Student: The target is a peptidoglycan-associated lipoprotein from Flavobacteriaceae.

Target sequence: MVARKNLYFTIQGHVCCTQLTRDAVDRKTKERNLSETRAKFVYDYFVKKGVNKRRMRYMGMRRKFPLGGDPKLDRRVEVLITHVGDTN

Starting minibinder: SHKRIKIIFTIPADADPEFFIEQILQFLDKLDLSDSGIEEVESFVKYVYKEFKENPSDPDGDPFERALEFLLQFLELFNILLESQ

The predicted pose of the binder on its target:
């Protein structure tokens, strides 16, 4: 399990196809925060699987960072491994 | 101490398995792995292909969550490869 090795993650949720850089509505929460809840889903899954919360953070990026190709691919989560730590 | 790395895995909401596999193969090109490391990643890719072919969808399952499970399995392999390379 990745929790036993000191991988550090930033989890970024993204949406497509909204006006300007606005977020999409999450059908479950009824709030315009789908990019954040998409990221939170991944964060919560990793926590359930034993990844240490201290090595992870999550955020919604709304529609700020489209990939520039097929807009359907902007509906995504990016998991960024930013560094790895050693045990002393 | 910490080592800085910058690796990004993308999980599309439609959970396209070919997109996931393509990302793993692109990382193979970048990582300069040993022959045994390449064999381990190739075996993992074959496992993922087999799982998608034999179980292409589960009507009760969440394909995005399924992709997350494969990503965690790959990250554990990747972590092992970092230690052994």
């Amino acid at each position: 399990m990745v929790a036993r090795k000191n991988l550090y993650f930033t989890i970024q949720g993204h949406v497509c196809c909204t006006q300007l850089t606005r977020d999409a509505v999450d059908r479950k929460t009824k709030e315009r925060n789908l990019s954040e809840t998409r990221a939170k889903f991944v964060y919560d899954y990793f926590v359930k699987k034993g990844v240490n919360k201290r090595r992870m953070r999550y955020m919604g990026m709304r529609r700020k960072f489209p990939l520039g190709g097929d807009p359907k691919l902007d509906r995504r989560v990016e998991v960024l491994i930013t560094h790895v730590g050693d045990t002393n | 101490s910490h080592k800085r790395i910058k690796i990004i895995f993308t999980i599309p909401a439609d959970a396209d398995p070919e997109f996931f596999i393509e990302q793993i193969l692109q990382f193979l090109d970048k990582l300069d792995l040993s022959d045994s490391g390449i064999e381990e990643v190739e075996s993992f890719v074959k496992y993922v292909y087999k799982e998608f072919k034999e179980n292409p969808s589960d009507p009760d399952g969440d394909p995005f969550e399924r992709a997350l499970e494969f990503l965690l399995q790959f990250l554990e392999l990747f972590n092992i490869l970092l230690e052994s390379q």

All structures and binding outcomes here are computed predictions rather than measurements.

What happens to the binder with phenylalanine in place of Ser1, leucine in place of Ile5 and isoleucine in place of Leu72?

Tutor: That mutant comes out behind in the prediction. Ser1 hydrogen-bonds to the target's Asp86, which phenylalanine only grazes. Leu5 trades the target's His83 for Val84. On the binder's third helix, Leu72 touches the target's Tyr45, Phe46 and Lys49, while isoleucine, branching nearer the backbone, reaches only Phe46. The starting design remains our template.

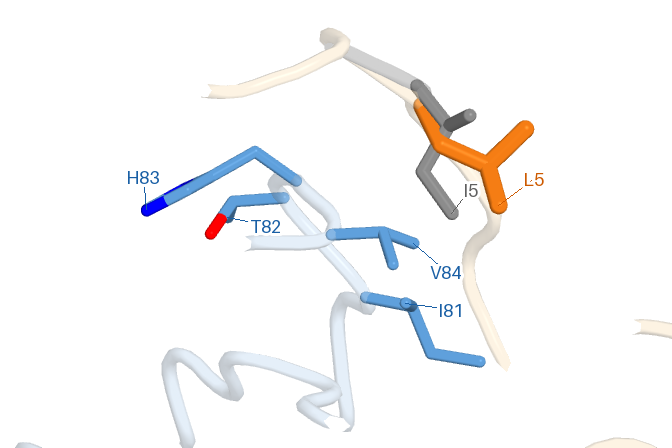
Leucine in place of Ile5 near target Ile81, Thr82, His83 and Val84, with the old side chain gray, the new orange and the target blue. Here and below, any dashes link polar atoms that lie close in one sampled model; the text follows the consensus of the predictions, so the two can differ.

Student: And leucine in place of Ser1, with glutamate in place of Asp14?

Tutor: It also falls behind the template. The longer Glu14 forms a salt bridge with the target's Arg75, but position 1 loses its backbone pairing with target Asp86, and the binder's His2 leaves target Tyr8 and His83. Loosening this end may outweigh the new charge pair.

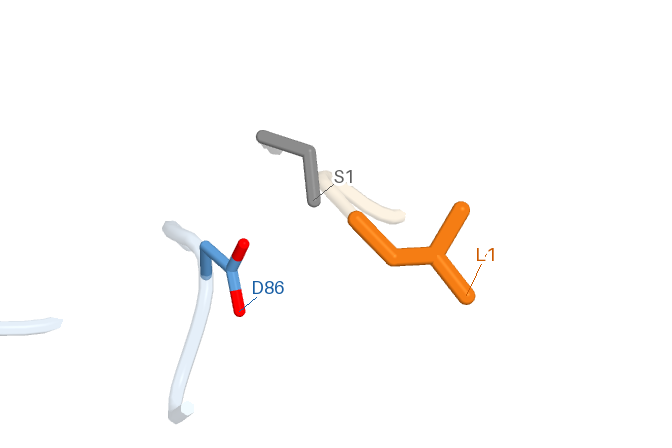
Leucine in place of Ser1, beside target Asp86.

Student: What about asparagine in place of Lys6, arginine in place of Glu39 and leucine in place of Asn79?

Tutor: The prediction puts this one ahead. Position 6 hardly meets the target and position 39 makes no lasting contact, before or after. On the third helix, Asn79 touches the target's Lys5 and Leu7, whereas leucine lies against Val2, Ala3 and Leu7. A nonpolar side chain plausibly suits those nonpolar neighbors, though its share isn't isolated. All three substitutions enter the template.

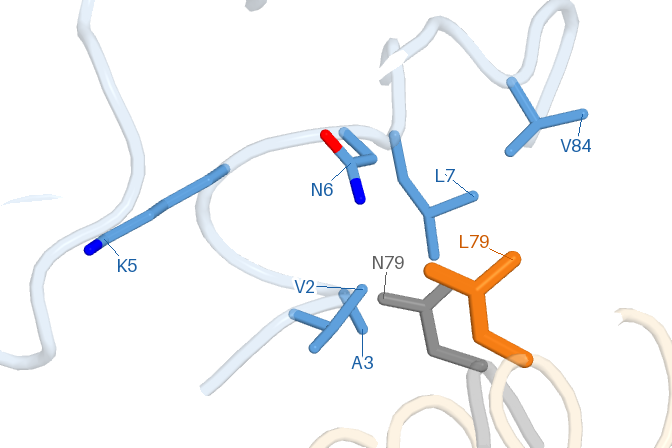
Leucine in place of Asn79, with target Val2, Ala3, Lys5, Asn6, Leu7 and Val84.

Student: How does tyrosine in place of Ile11 fare, with alanine in place of Leu72?

Tutor: Far behind, and the modelled binder sits differently. Ile11 pairs its backbone with the target's Val77, while tyrosine pairs with Arg75. Ala72 touches target Tyr45 but loses leucine's contacts with Phe46 and Lys49. Extra bulk on the strand and less on the helix could each upset the fit.

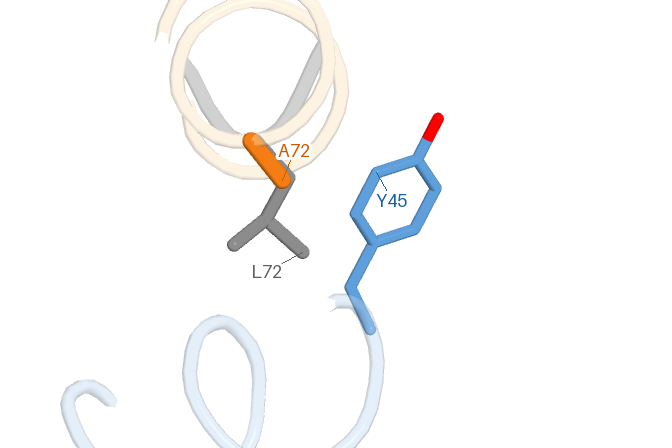
Alanine in place of Leu72 near target Tyr45, with the old binder laid onto the new pose.

Student: Suppose we put isoleucine in place of Lys3 and glutamine in place of Ile7.

Tutor: It comes out about level, so the template stays. The positions lose side-chain packing against the target's Val84 and Ile81, respectively, yet keep their backbone hydrogen bonds to them. That may explain the tolerance, since strands pair through their backbones.

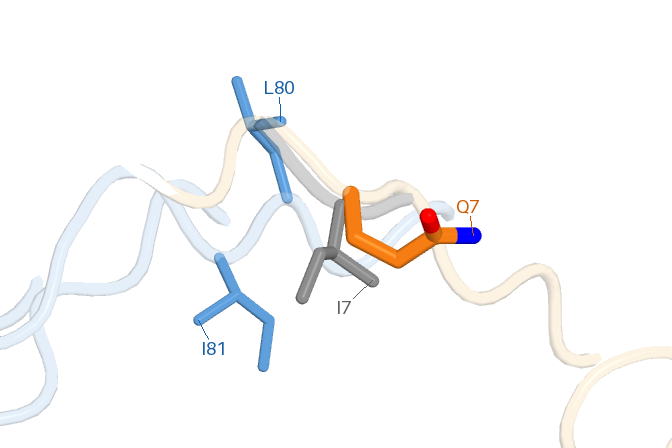
Glutamine in place of Ile7, beside target Leu80 and Ile81.

Student: What do threonine in place of Leu68 and phenylalanine in place of Leu75 do?

Tutor: Together they come out ahead in the prediction, and both join the template. Thr68 retains leucine's contacts with Val42, Tyr45 and Phe46 on the target's helix. Phe75 keeps the target's Leu7, Phe9 and Ile81 and adds Phe46 and Val79, so the larger ring seems to fill a hydrophobic space between helix and sheet. The binder's Ile11 also gains contact with target Val42.

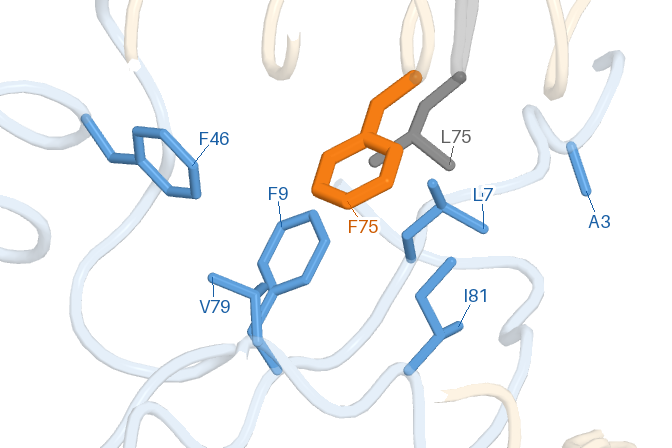
Phenylalanine in place of Leu75, among target Ala3, Leu7, Phe9, Phe46, Val79 and Ile81.

Student: And isoleucine in place of both Lys3 and Ala13?

Tutor: This mutant trails the new template. Both positions keep their backbone bonds, and Ile13 adds the target's Arg38 to alanine's contact with Arg75, but the binder's Ile11 loses target Val42. Ile3 was tolerated earlier, so suspicion falls on a bulky hydrophobic group beside the arginines.

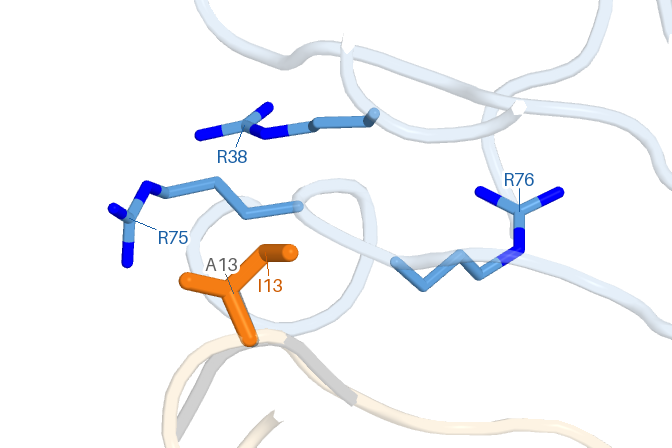
Isoleucine in place of Ala13, near target Arg38, Arg75 and Arg76.

Student: What about leucine in place of both Ile5 and Thr68?

Tutor: The prediction places it behind. Leu68 touches the same target residues as threonine, but Leu5 again loses the target's His83. The binder's Ser1 and His2 also lose their backbone pairing with target Asp86 and packing on Tyr8, respectively. Leucine's shape may suit position 5 less well than isoleucine's.

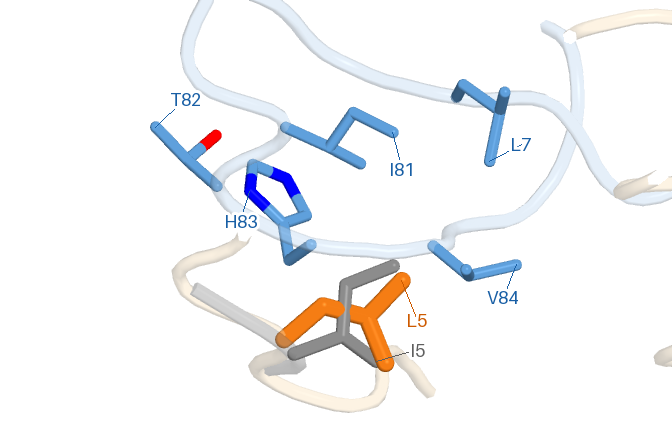
Leucine in place of Ile5, with target Leu7, Ile81, Thr82, His83 and Val84.

Student: How about serine in place of Thr10 and lysine in place of Glu65?

Tutor: That pair comes out behind. Thr10 rests against the target's Arg76, which serine, a methyl group smaller, only brushes. Glu65 lies against target Phe41 and Tyr45, while lysine keeps only Phe41. Reversing the charge may also be unfavorable near the lysines on that target helix.

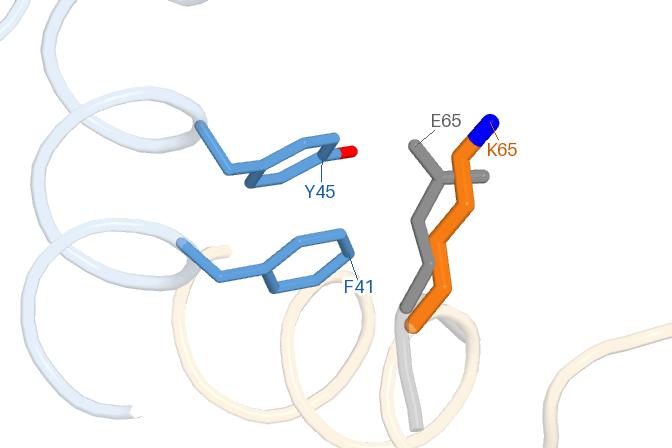
Lysine in place of Glu65, near target Phe41 and Tyr45.

Student: Now tyrosine in place of both Ile5 and Leu79, with aspartate in place of Glu83?

Tutor: It lands far behind in the prediction. Tyr5 loses isoleucine's backbone bond to the target's Thr82 and its packing on Ile81, His83 and Val84. The shorter Asp83 loses glutamate's hydrogen bond to the backbone of target Lys5. Tyr79 touches more of the target than leucine does, adding Val2, Ala3 and Val84 while leaving Lys5, but that doesn't rescue the mutant.

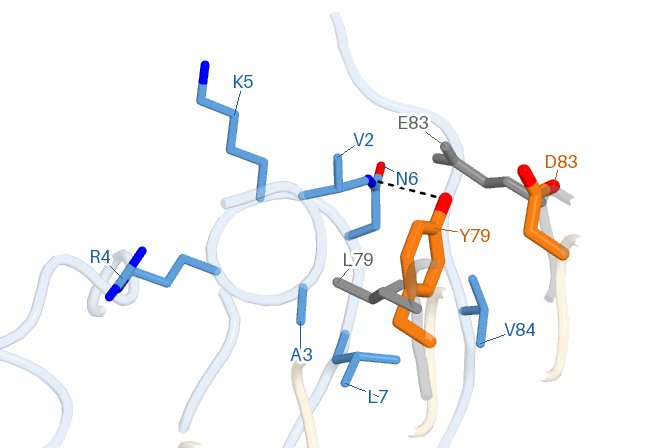
Tyrosine in place of Leu79 and aspartate in place of Glu83, with target residues Val2 through Leu7 and Val84.

Student: What follows from isoleucine in place of Phe9, leucine in place of Val48 and glutamate in place of Ile80?

Tutor: A large predicted drop behind the template. Ile9 keeps the backbone bond to the target's Val79 but loses the ring's packing on Ile81. Positions 48 and 80 have no stable target contact either way, so any harm there may involve the binder's own fold. The contacts alone don't explain so large a drop.

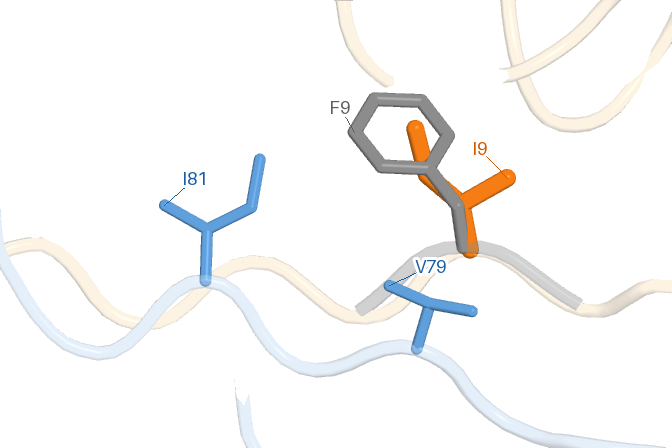
Isoleucine in place of Phe9, beside target Val79 and Ile81.

Student: And tyrosine in place of Phe9, with isoleucine in place of Leu72?

Tutor: This comes out far behind, with no reliable binding arrangement predicted, so new contacts can't be read. In the template, Phe9 touches the target's Ile81, and Leu72 its Phe46 and Lys49. A hydroxyl might fit poorly in those nonpolar surroundings, but Ile72 also appeared in an earlier losing mutant.

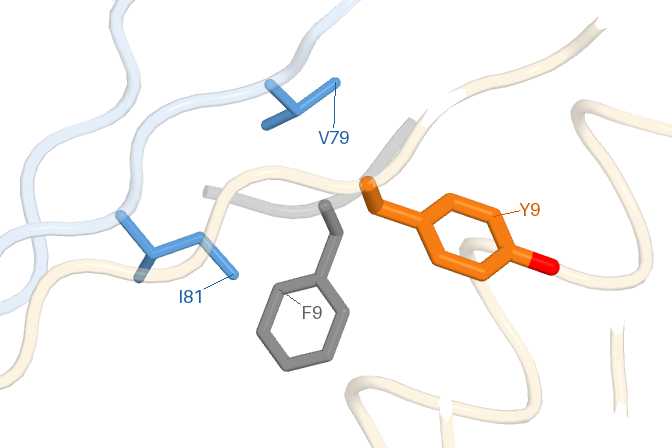
Tyrosine in place of Phe9, with target Val79 and Ile81.

Student: What about asparagine in place of His2, valine in place of Glu69 and glutamine in place of Glu83?

Tutor: The prediction leaves it far behind. His2 lies against the target's Tyr8, His83 and Gly85, while asparagine just skims Gly85. Val69 touches target Phe41 but cannot make glutamate's hydrogen bond to Tyr45. Gln83 moves from target Lys5 to Arg4, losing its hydrogen bond. Any of these losses could matter.

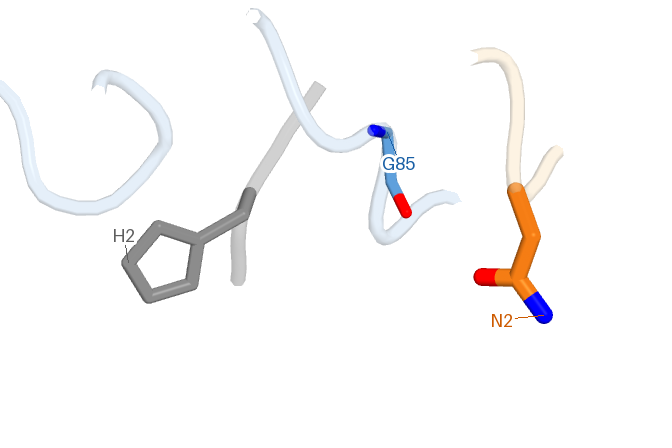
Asparagine in place of His2 near target Gly85, with the old binder laid onto the new pose.

Student: Suppose we use tyrosine in place of Pro12 and lysine in place of Glu69.

Tutor: Again the mutant is far behind. Tyr12 packs against the target's Leu73 and Arg76, where proline makes little contact, but gives up proline's backbone rigidity. Lys69 still touches target Tyr45, without the hydrogen bond. The binder's first residues also shift their pairing, and His2 loses target Tyr8 and His83.

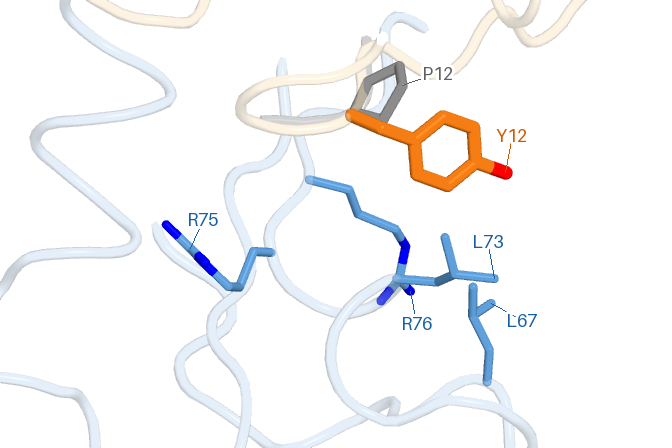
Tyrosine in place of Pro12, near target Leu67, Leu73, Arg75 and Arg76.

Student: How does valine do in place of both Ile5 and Thr68?

Tutor: It roughly ties in the prediction, leaving the template unchanged. Val5 preserves isoleucine's contacts, including the target's His83, and Val68 preserves threonine's with target Val42, Tyr45 and Phe46. Like the residues it replaces, valine branches close to the backbone, suggesting that shape matters more here than threonine's hydroxyl.

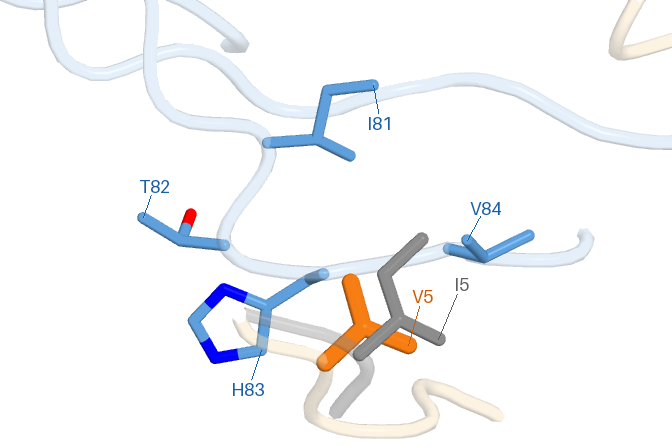
Valine in place of Ile5, beside target Ile81, Thr82, His83 and Val84.

Student: And histidine in place of Lys3, tryptophan in place of Phe9 and glycine in place of Glu83?

Tutor: It comes out far behind, and the modelled complex is too uncertain to interpret. Tryptophan may be too large for phenylalanine's spot against the target's Ile81. Glycine lacks the side chain that bonds to target Lys5 and can weaken a helix. The effect of His3 on pairing with target Val84 is unknown.

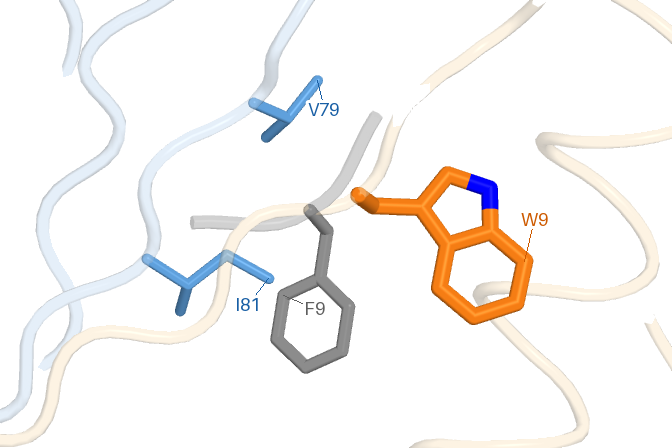
Tryptophan in place of Phe9, with target Val79 and Ile81.

Student: What about lysine in place of Glu65 and leucine in place of Phe75?

Tutor: That mutant falls far behind in the prediction. Lys65 again loses the target's Tyr45. Leu75 keeps target Phe9 and Phe46 but gives up Leu7, Val79 and Ile81. The earlier mutant with Lys65 fell less far, which points toward the ring's importance, though that one also carried Ser10.

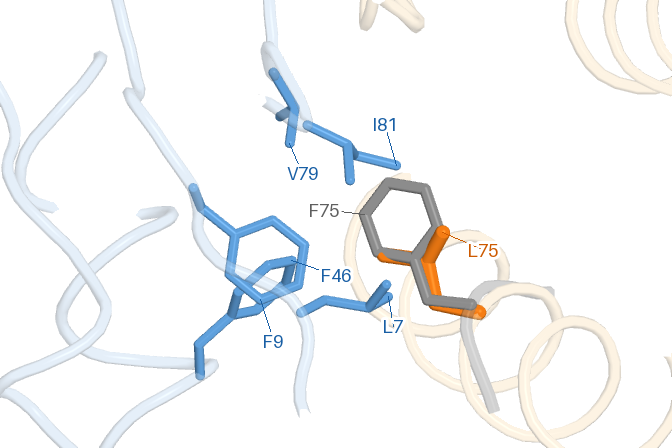
Leucine in place of Phe75, among target Leu7, Phe9, Phe46, Val79 and Ile81.

Student: Which design is best overall?

Tutor: The template carrying Asn6, Arg39, Thr68, Phe75 and Leu79, which comes out ahead of the start with a confidently predicted interface.

Final sequence: SHKRINIIFTIPADADPEFFIEQILQFLDKLDLSDSGIREVESFVKYVYKEFKENPSDPDGDPFERATEFLLQFFELFLILLESQ

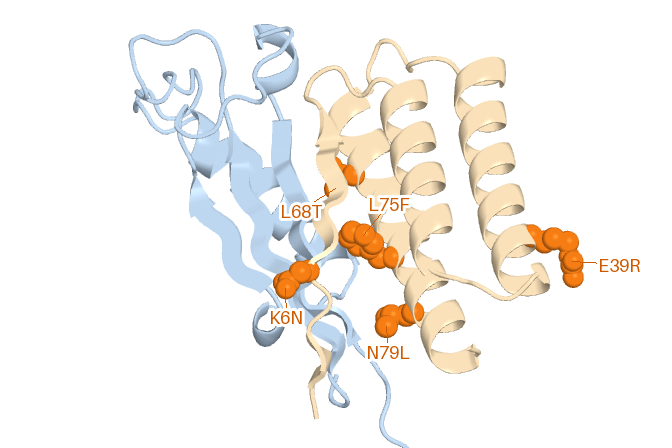
The final complex, with the target pale blue, the binder pale orange and side chains differing from the start as orange spheres.

Student: So what does this target want from a binder?

Tutor: The predictions favor backbone pairing along the target's stretch from Arg75 to Asp86, with a helix covering the neighboring hydrophobic surface. Along the binder's pairing segment, they favor Ser1 and His2, isoleucine or valine at 5, phenylalanine at 9, and the original Thr10, Ile11, Pro12 and Ala13. Positions 3 and 7 seem more forgiving.

On the binder's helix, they favor compact threonine or valine at 68, leucine at 72 and 79, and phenylalanine at 75, reaching between the target's helix and sheet. The binder's Phe64, Leu71 and Phe78 also pack there but are untested. Glutamates appear preferable at 65 and 69, beside target Tyr45, and at 83, beside target Lys5.

The predictions discourage replacing the binder's Phe9, putting leucine or tyrosine at 5, adding bulk at 11 to 13, and putting lysine at 65 or 69. Because every mutant combines substitutions, each single-position preference remains an inference.